Interviewer: The target is endoribonuclease L-PSP from Rhizorhabdus wittichii: MISGPGVALENPAGVHAPAGQYSHVATVAAGSELIYFAGQVGARADGELEHGFEAQVRRTFENLFALLEAKGLSPANLVRLNYYLTAVDQAGELRRIRRDYLPDPAPATTALVVQLLDPAWLFEMDAVAVRPLA

The starting antibody Fv, numbered sequentially along each chain, is: VH: DVQLQESGPGLVKPSQSLSLTCSVTGYPTPGYYTLSWIRQFPGNKLEWMGYIRTLGDIFFNPSLKSRFSITRDTSKNQFFLKLNSVTTEDTATYYCTRLELLYEFKEFWGQGTSVTVSS VL: DIQLTQTTSSLSASLGDRVTISCRASQDIKLNLNWYQQKPDGTVKLLIYYTSNLQSGVPSRFTASGSGRDYSLAISNLEQEDIATYFCQQTPSLPWTFGGGTKLEIK

Structure prediction before any mutation:
């Protein structure tokens, strides 16, 4: 069942409850437009990188949300997020920060620890959103 | 729900600076938002002046050149317009706006404040 | 700068009518067009964003469509509260620009 923002977010019975702010399943109606966003990092509009993990995460969300705004979408249209961390001990801080940016229910999500292309990047995120049928 | 209210002087002399305050009250959402100034000239023409994003990025209408600035005080939920070296061509009604995205694409407008620039 | 032209500066209609207001951009704006309503007392609200999406709280008798350079707002079953001036706006191309407005009067 798809309503409102074009994505149905759910946690089916028989699978453990999500450990945080995300949904196990995101379903998009046939015929909806999918919008893929390139990975965002904590860089300001002038290209300068924010200092420190929290500042980079908040800037990363702001950059994604500026792209959502440009497409006439909101975070309620998010289908999928991927978080790319550089250390395991960043996970708790990310969970705290994302409460300011994500609606309830929140999109299907994966978080990983990886080596990013620039060592100064402490966080990267990519996303998929949906534009519901008119 | 969110309310915006513009405040400031209704009359400013040419060559002086115009300063306006927008106060945001109610229950604004956290996270990403944008704050804008828009003005309407006599004869109804609307002009976007500029905006500031949550983390401080600012974008201006080039027609205002270096005369326009936008700042904010997040602890008071206020943001500000300053327009230097005003002329009678800056006579307008000034509106502030706030776009919120957390739950839906929702834009709030103040009621507008009339500013006359004259000797 | 992208110019938006609303060729009809005012129109008059009866309660219950359907009207259409047009907006033409100086170039393809790829669906990046909003519609605003300004009441006679000066209050302004966003009606439609990104060509056709109604902001919450906007009556369903408002609809909008368009593509490329050509966009329109339609109002069905006109009510007294619809007396207003209607503006189109393009984003995100800076500077953001507005059309000249179409004033709707109900006779």
């Amino acid at each position: 069942m798809i309503s409102g923002p074009g994505v149905a977010l759910e946690n089916p019975a028989g699978v453990h409850a999500p450990a945080g702010q995300y949904s196990h399943v995101a379903t998009v109606a046939a015929g909806s437009e999918l919008i893929y966003f390139a990975g965002q990092v904590g860089a300001r509009a002038d290209g300068e990188l924010e200092h420190g993990f929290e500042a980079q995460v908040r800037r990363t969300f702001e950059n994604l949300f500026a792209l959502l705004e440009a497409k006439g979408l909101s975070p309620a249209n998010l289908v999928r997020l991927n978080y790319y961390l550089t250390a395991v001990d960043q996970a708790g801080e990310l969970r705290r920060i994302r409460r300011d940016y994500l609606p309830d229910p929140a999109p299907a999500t994966t978080a990983l620890v990886v080596q990013l292309l620039d060592p100064a990047w402490l966080f990267e995120m990519d996303a998929v959103a949906v534009r519901p049928l008119a | 729900d969110v309310q915006l209210q513009e405040s400031g002087p209704g009359l400013v002399k040419p060559s002086q600076s115009l300063s306006l305050t927008c106060s945001v009250t109610g229950y604004p959402t956290p996270g990403y938002y944008t704050l804008s100034w828009i003005r309407q000239f006599p004869g109804n023409k609307l002009e976007w002046m500029g905006y500031i994003r949550t983390l401080g990025d600012i974008f201006f209408n080039p027609s205002l050149k270096s005369r326009f600035s936008i700042t904010r005080d997040t602890s008071k939920n206020q943001f500000f317009l300053k327009l230097n070296s005003v002329t009678t061509e800056d006579t307008a009604t000034y509106y502030c706006t706030r776009l919120e995205l957390l739950y839906e694409f929702k834009e709030f407008w103040g009621q507008g404040t009339s500013v006359t620039v004259s000797s | 700068d992208i110019q938006l032209t609303q060729t009809t500066s005012s129109l008059s209609a009866s309660l219950g009518d359907r009207v259409t207001i047009s907006c033409r951009a100086s170039q393809d704006i790829k669906l990046n067009l909003n519609w605003y309503q300004q009441k006679p007392d000066g209050t302004v609200k966003l009606l439609i964003y990104y060509t056709s999406n109604l902001q919450s709280g906007v009556p369903s008798r408002f609809t909008a469509s368009g593509s490329g350079r050509d966009y329109s707002l339609a109002i069905s079953n006109l009510e007294q509260e619809d007396i207003a001036t209607y503006f189109c706006q393009q984003t995100p191309s800076l500077p953001w620009t507005f059309g000249g407005g179409t004033k709707l009067e109900i006779k």

Designer: All structures and outcomes here come from computational prediction, not measurement.

Interviewer: What does heavy Y32N, in CDR-H1, do?

Designer: Predicted binding is far weaker than for the starting design. The tyrosine lies against target helix residues E62, F65 and A66 and hydrogen-bonds to E69. With asparagine, the antibody cannot be placed reliably on the target. This short, polar side chain probably cannot cover the same surface.

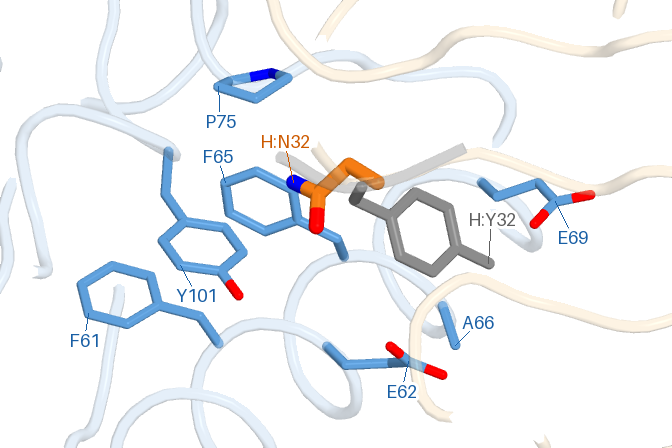
Heavy Y32N is overlaid on the earlier pose, with the old side chain gray, the new one orange and target residues, including E62, F65, A66 and E69, blue. Throughout, dashed lines are the polar contacts of just the one model drawn; the text counts only contacts that most of the models share.

Interviewer: What about heavy G56L + light Y49W + light P92R?

Designer: That mutant scores far below the starting design. Originally, light Y49 in the framework rests on target G72, light P92 in CDR-L3 grazes target A70, and heavy G56 in CDR-H2 has no consistent contact. No trustworthy pose emerges afterward, so I cannot single out a cause.

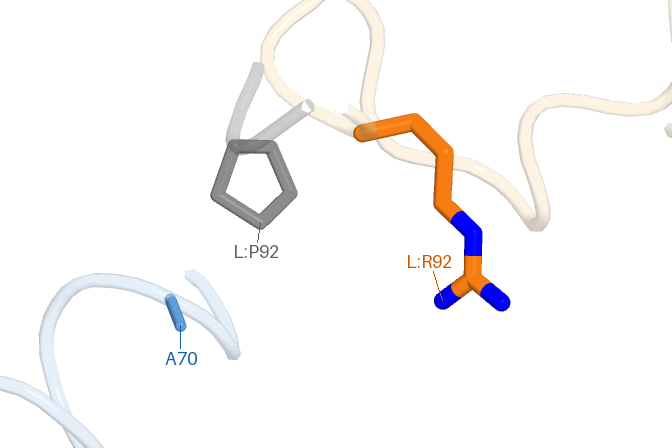
Light P92R is overlaid on the earlier pose beside target A70.

Interviewer: And heavy R53F + heavy E104L + light Y49W?

Designer: Predicted affinity decreases sharply. Heavy R53 in CDR-H2 only brushes target E62 and A66, as heavy E104 in CDR-H3 does target S74. With both charges removed and a larger ring at light 49, the binding mode becomes uncertain. Light Y49W also appears in the previous mutant, which makes it suspect without isolating its effect.

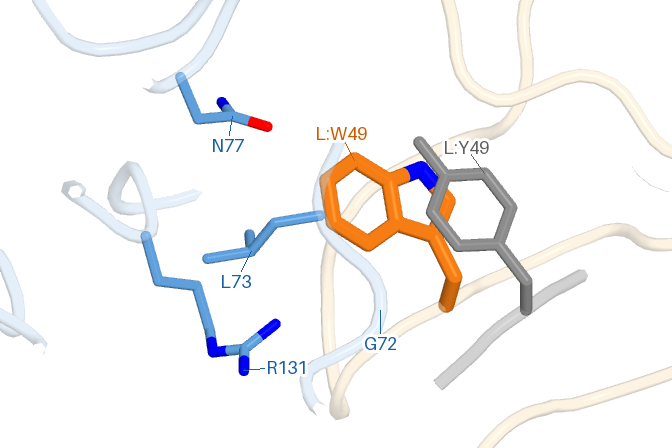
Light Y49W is shown with target G72, L73, N77 and R131.

Interviewer: How does heavy L55N, in CDR-H2, fare?

Designer: It is predicted to diminish binding greatly. The leucine nestles against target R58, R59 and E62, with backbone hydrogen bonds to the latter two, while the mutant has no dependable pose. Those charged target residues have nonpolar stems, which may suit leucine better than a polar amide.

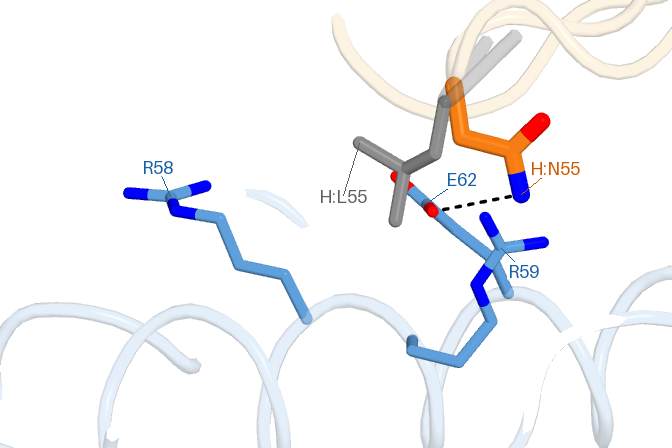
Heavy L55N is shown with target R58, R59 and E62.

Interviewer: What happens with heavy Y32K?

Designer: Predicted binding is much weaker. Lysine still lies along target E62, F65 and A66, and a salt bridge replaces the hydrogen bond to E69. Elsewhere, heavy T54 gains a hydrogen bond to target E62 while the heavy L55 backbone loses one, and heavy F105 leaves target G72. These exchanges do not readily explain so large a drop, though confining a charge in this partly nonpolar site may be costly.

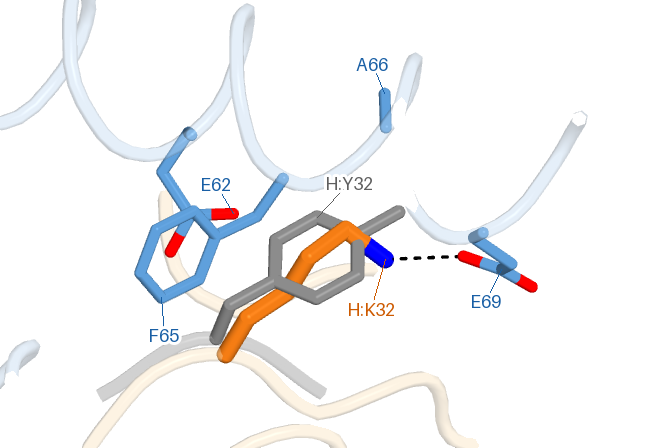
Heavy Y32K is shown with target E62, F65, A66 and E69.

Interviewer: And heavy E104H, in CDR-H3?

Designer: Predicted affinity is essentially unchanged. Glutamate only skims target S74, and histidine finds no lasting partner, so this charge seems to contribute little. The starting design remains the current lead.

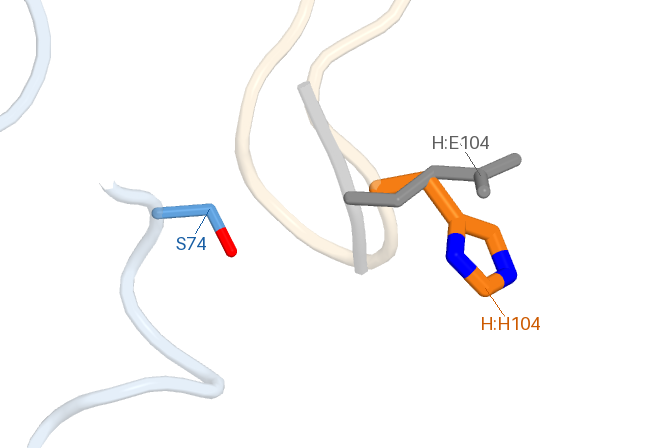
Heavy E104H is shown beside target S74.

Interviewer: What comes of heavy Y32F + heavy L101F + light Y50W?

Designer: The mutant scores far below the current lead. It removes the hydroxyls that link heavy Y32 to target E69 and light Y50, in CDR-L2, to target K71. It also enlarges heavy L101, a CDR-H3 residue seated against target F65 and E69. Lost hydrogen bonds or crowding could be responsible, but there is no reliable pose to examine.

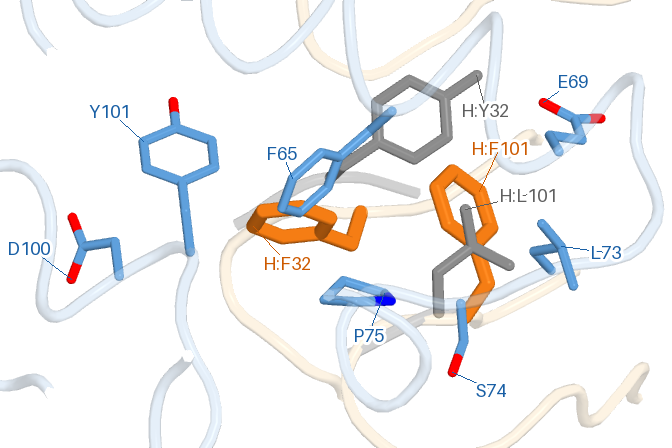
Heavy Y32F + heavy L101F is overlaid on the earlier pose near target F65, E69, P75 and Y101.

Interviewer: What does heavy G56I do alone?

Designer: Predicted binding is weaker. Neither residue makes steady contact with the target, so contacts do not explain it. Glycine may permit a CDR-H2 backbone shape that branched isoleucine resists.

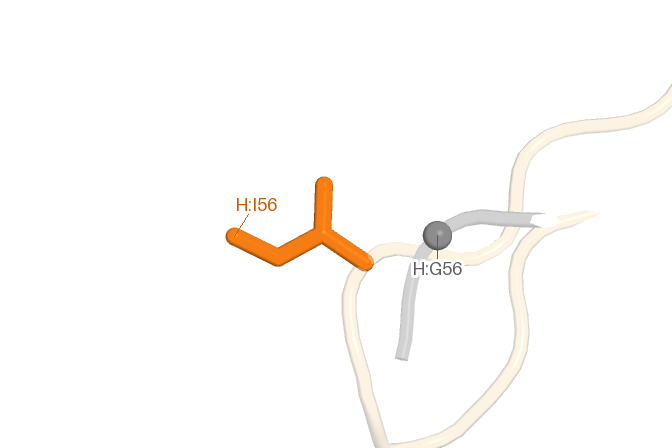
Heavy G56I is shown with no target residue near enough to draw.

Interviewer: How about heavy L99G, in CDR-H3?

Designer: Predicted affinity increases, and this becomes the current lead. The leucine's contact with target E69 disappears, as do others, including heavy F105 with E69 and heavy Y32 with target A66. In exchange, the backbone of heavy L102 hydrogen-bonds to target S74 and A76, and that of heavy Y103 to S74. Glycine may let the loop settle differently against the target.

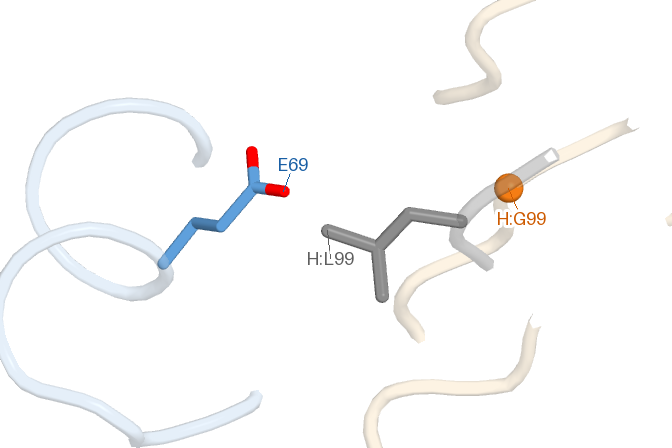
Heavy L99G is shown beside target E69.

Interviewer: From there, what does heavy T54S + G99L + L102K do?

Designer: It is predicted to boost binding further and is carried forward as the current lead. In CDR-H2, serine hydrogen-bonds to target E62, which threonine hardly reaches. The restored heavy L99 meets target E69 again, and heavy Y32 picks up target A66 and Y101.

At heavy 102, the backbone bonds to target S74 and A76 go. Lysine instead hydrogen-bonds to the backbone of target R99 and stretches along target D100, Y101, L102 and P103. A target helix ends there, and exposed carbonyls at such an end generally welcome a positive charge. That is plausible chemistry, but the gain belongs to the mutations together.

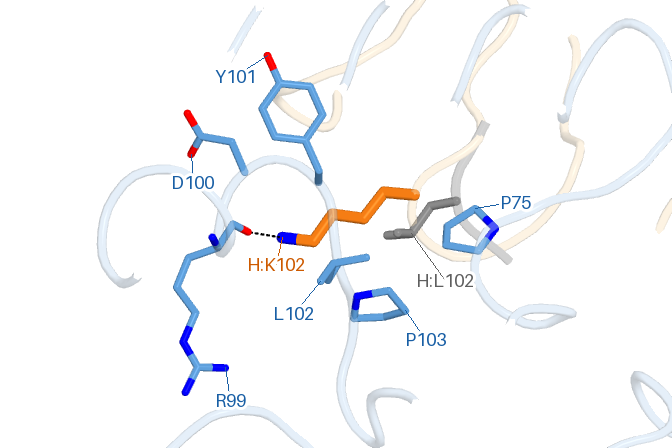
Heavy L102K is shown with target P75 and R99 through P103.

Interviewer: What about heavy L99F on that background?

Designer: It scores about level with the current lead and is not kept. Phenylalanine leans on target E69 just as leucine does, and heavy L101 adds a contact with target L68. There appears to be room for a ring, but no clear benefit.

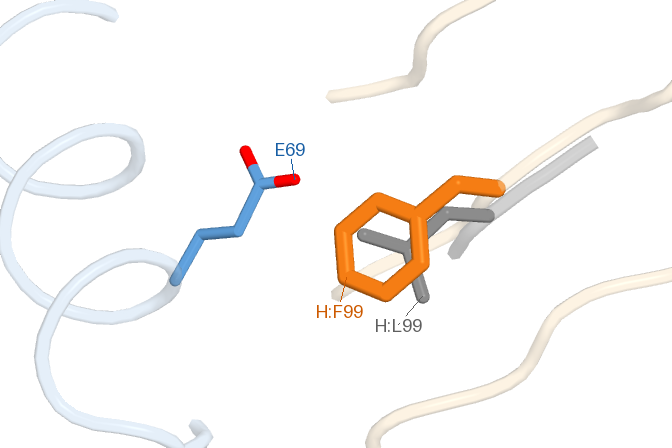
Heavy L99F is shown beside target E69.

Interviewer: And heavy L55S + light Y49Q + light Y50E?

Designer: Predicted affinity decreases steeply. Serine gives up the leucine's packing against target R58 and R59. Glutamine stays on target G72 and hydrogen-bonds to its backbone, while glutamate forms a salt bridge with target R131 but loses K71 and G72. Heavy Y32 also loses target E62, A66 and its bond to E69, which now pairs with heavy R53. The new polar links apparently cannot make up for these losses, though no single mutation can be blamed.

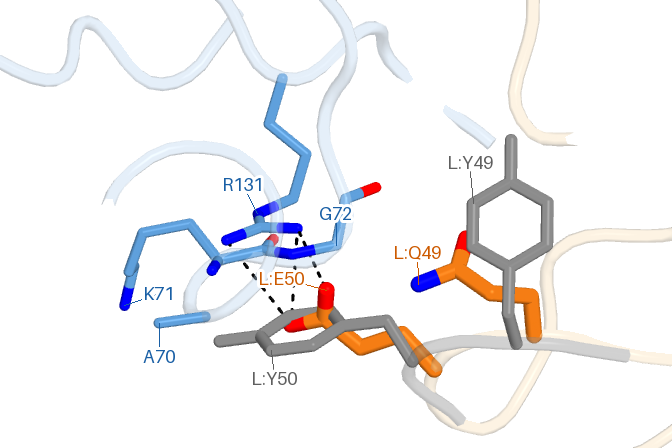
Light Y49Q + light Y50E is shown with target A70, K71, G72 and R131.

Interviewer: How does heavy Y32V compare?

Designer: Predicted binding is weaker than the current lead's. Valine keeps target E62, F65 and Y101 but loses A66 and the hydrogen bond to E69. Heavy R53 gains salt bridges to target E62 and E69, while heavy L101 and F105 lose packing. Taken with asparagine and lysine, this suggests the site prefers a large ring with a polar tip.

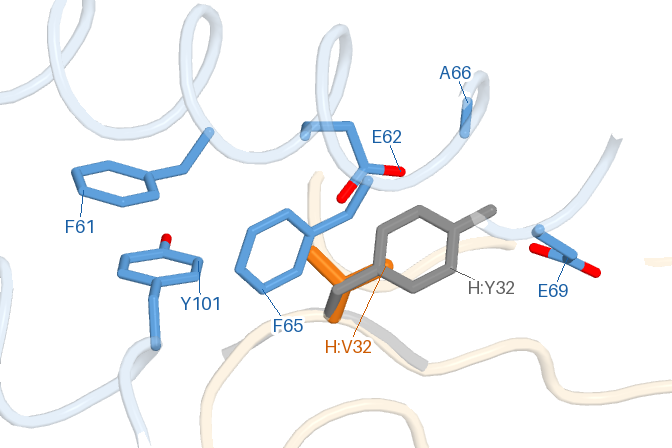
Heavy Y32V is shown with target E62, F65, A66, E69 and Y101.

Interviewer: What does light Y50F do?

Designer: Predicted binding hardly changes, and the current lead keeps its tyrosine. The hydrogen bond to target K71 vanishes, but the ring still sits against K71, G72 and R131. Here the ring seems to matter more than the hydroxyl.

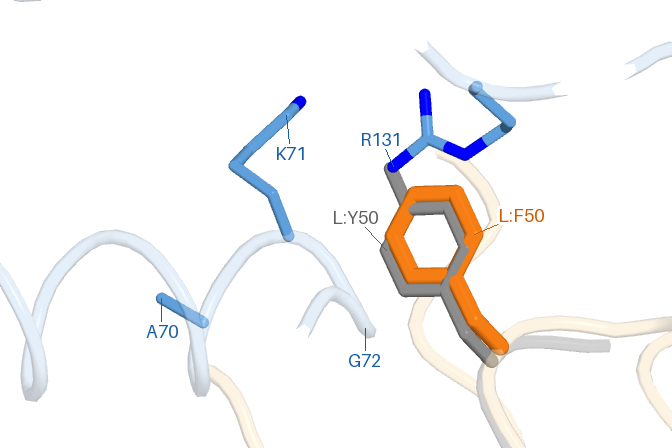
Light Y50F is shown with target A70, K71, G72 and R131.

Interviewer: And heavy Y103H, in CDR-H3?

Designer: Predicted affinity stays about the same, so the mutation is not adopted. Tyrosine rests against target P103, whereas histidine only grazes it. Close packing at this spot appears to add little.

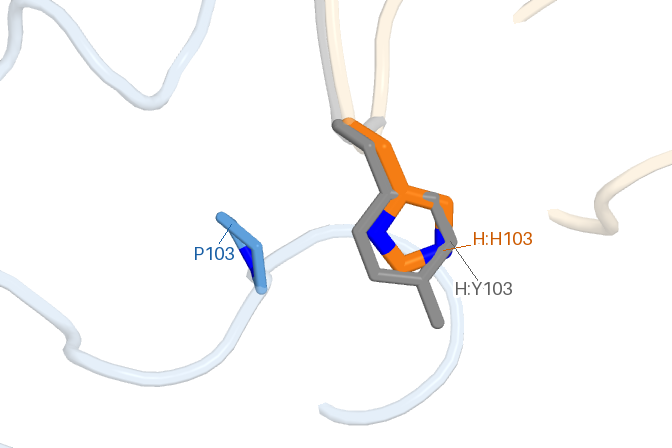
Heavy Y103H is shown beside target P103.

Interviewer: What happens with heavy S54T + L99V + K102G?

Designer: That mutant scores below the current lead. Threonine loses the hydrogen bond to target E62, valine scarcely reaches target E69, and glycine gives up the lysine's hold along target R99 to P103. Heavy F105 loses its packing too. Backbone hydrogen bonds appear from heavy G31 to target D100 and from heavy Y103 to target S74 and A76, but seemingly do not compensate. The individual effects cannot be separated.

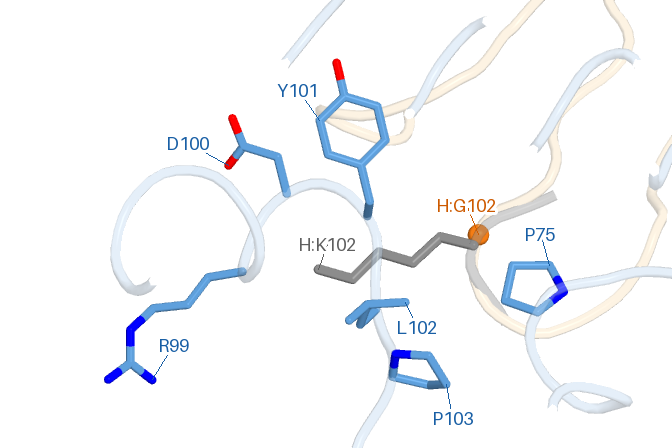
Heavy K102G is shown with target P75 and R99 through P103.

Interviewer: Which design is best overall?

Designer: The starting antibody with heavy T54S + L102K, since heavy 99 returns to leucine. Its predicted binding is far stronger than at the start, and its interface is modelled with confidence.

Its sequence is: VH: DVQLQESGPGLVKPSQSLSLTCSVTGYPTPGYYTLSWIRQFPGNKLEWMGYIRSLGDIFFNPSLKSRFSITRDTSKNQFFLKLNSVTTEDTATYYCTRLELKYEFKEFWGQGTSVTVSS VL: DIQLTQTTSSLSASLGDRVTISCRASQDIKLNLNWYQQKPDGTVKLLIYYTSNLQSGVPSRFTASGSGRDYSLAISNLEQEDIATYFCQQTPSLPWTFGGGTKLEIK

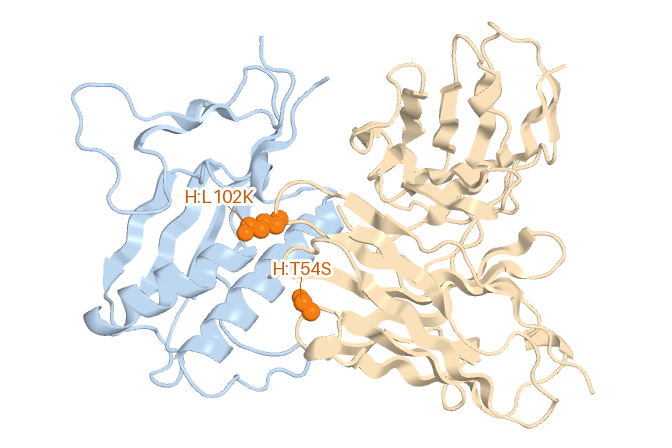
The whole final complex is shown with the target pale blue, the binder pale orange and the side chains that differ from the start as orange spheres.

Interviewer: So what does this target want from a binder?

Designer: The predictions favor aromatic and aliphatic side chains laid along the target helix from R58 to E69. That means tyrosine at heavy 32, covering target F65 and bonding to E69, and leucine at heavy 55 against target R58, R59 and E62. Heavy L101 and F105 extend the packing, and heavy D57 pairs with target R59, though none of these is tested alone.

They also favor serine at heavy 54 together with lysine at heavy 102, bonding to target E62 and the backbone of target R99. Light 50 suits tyrosine or phenylalanine against target K71, G72 and R131. Heavy 99 accepts quite different sizes, and heavy 103 and 104 each tolerate histidine.

They argue against small or charged replacements at heavy 32, a short polar residue at heavy 55 and bulk at heavy 56. Above all, avoid trading established packing for a salt bridge, because even on this highly charged surface, new charge pairs do not rescue predicted binding.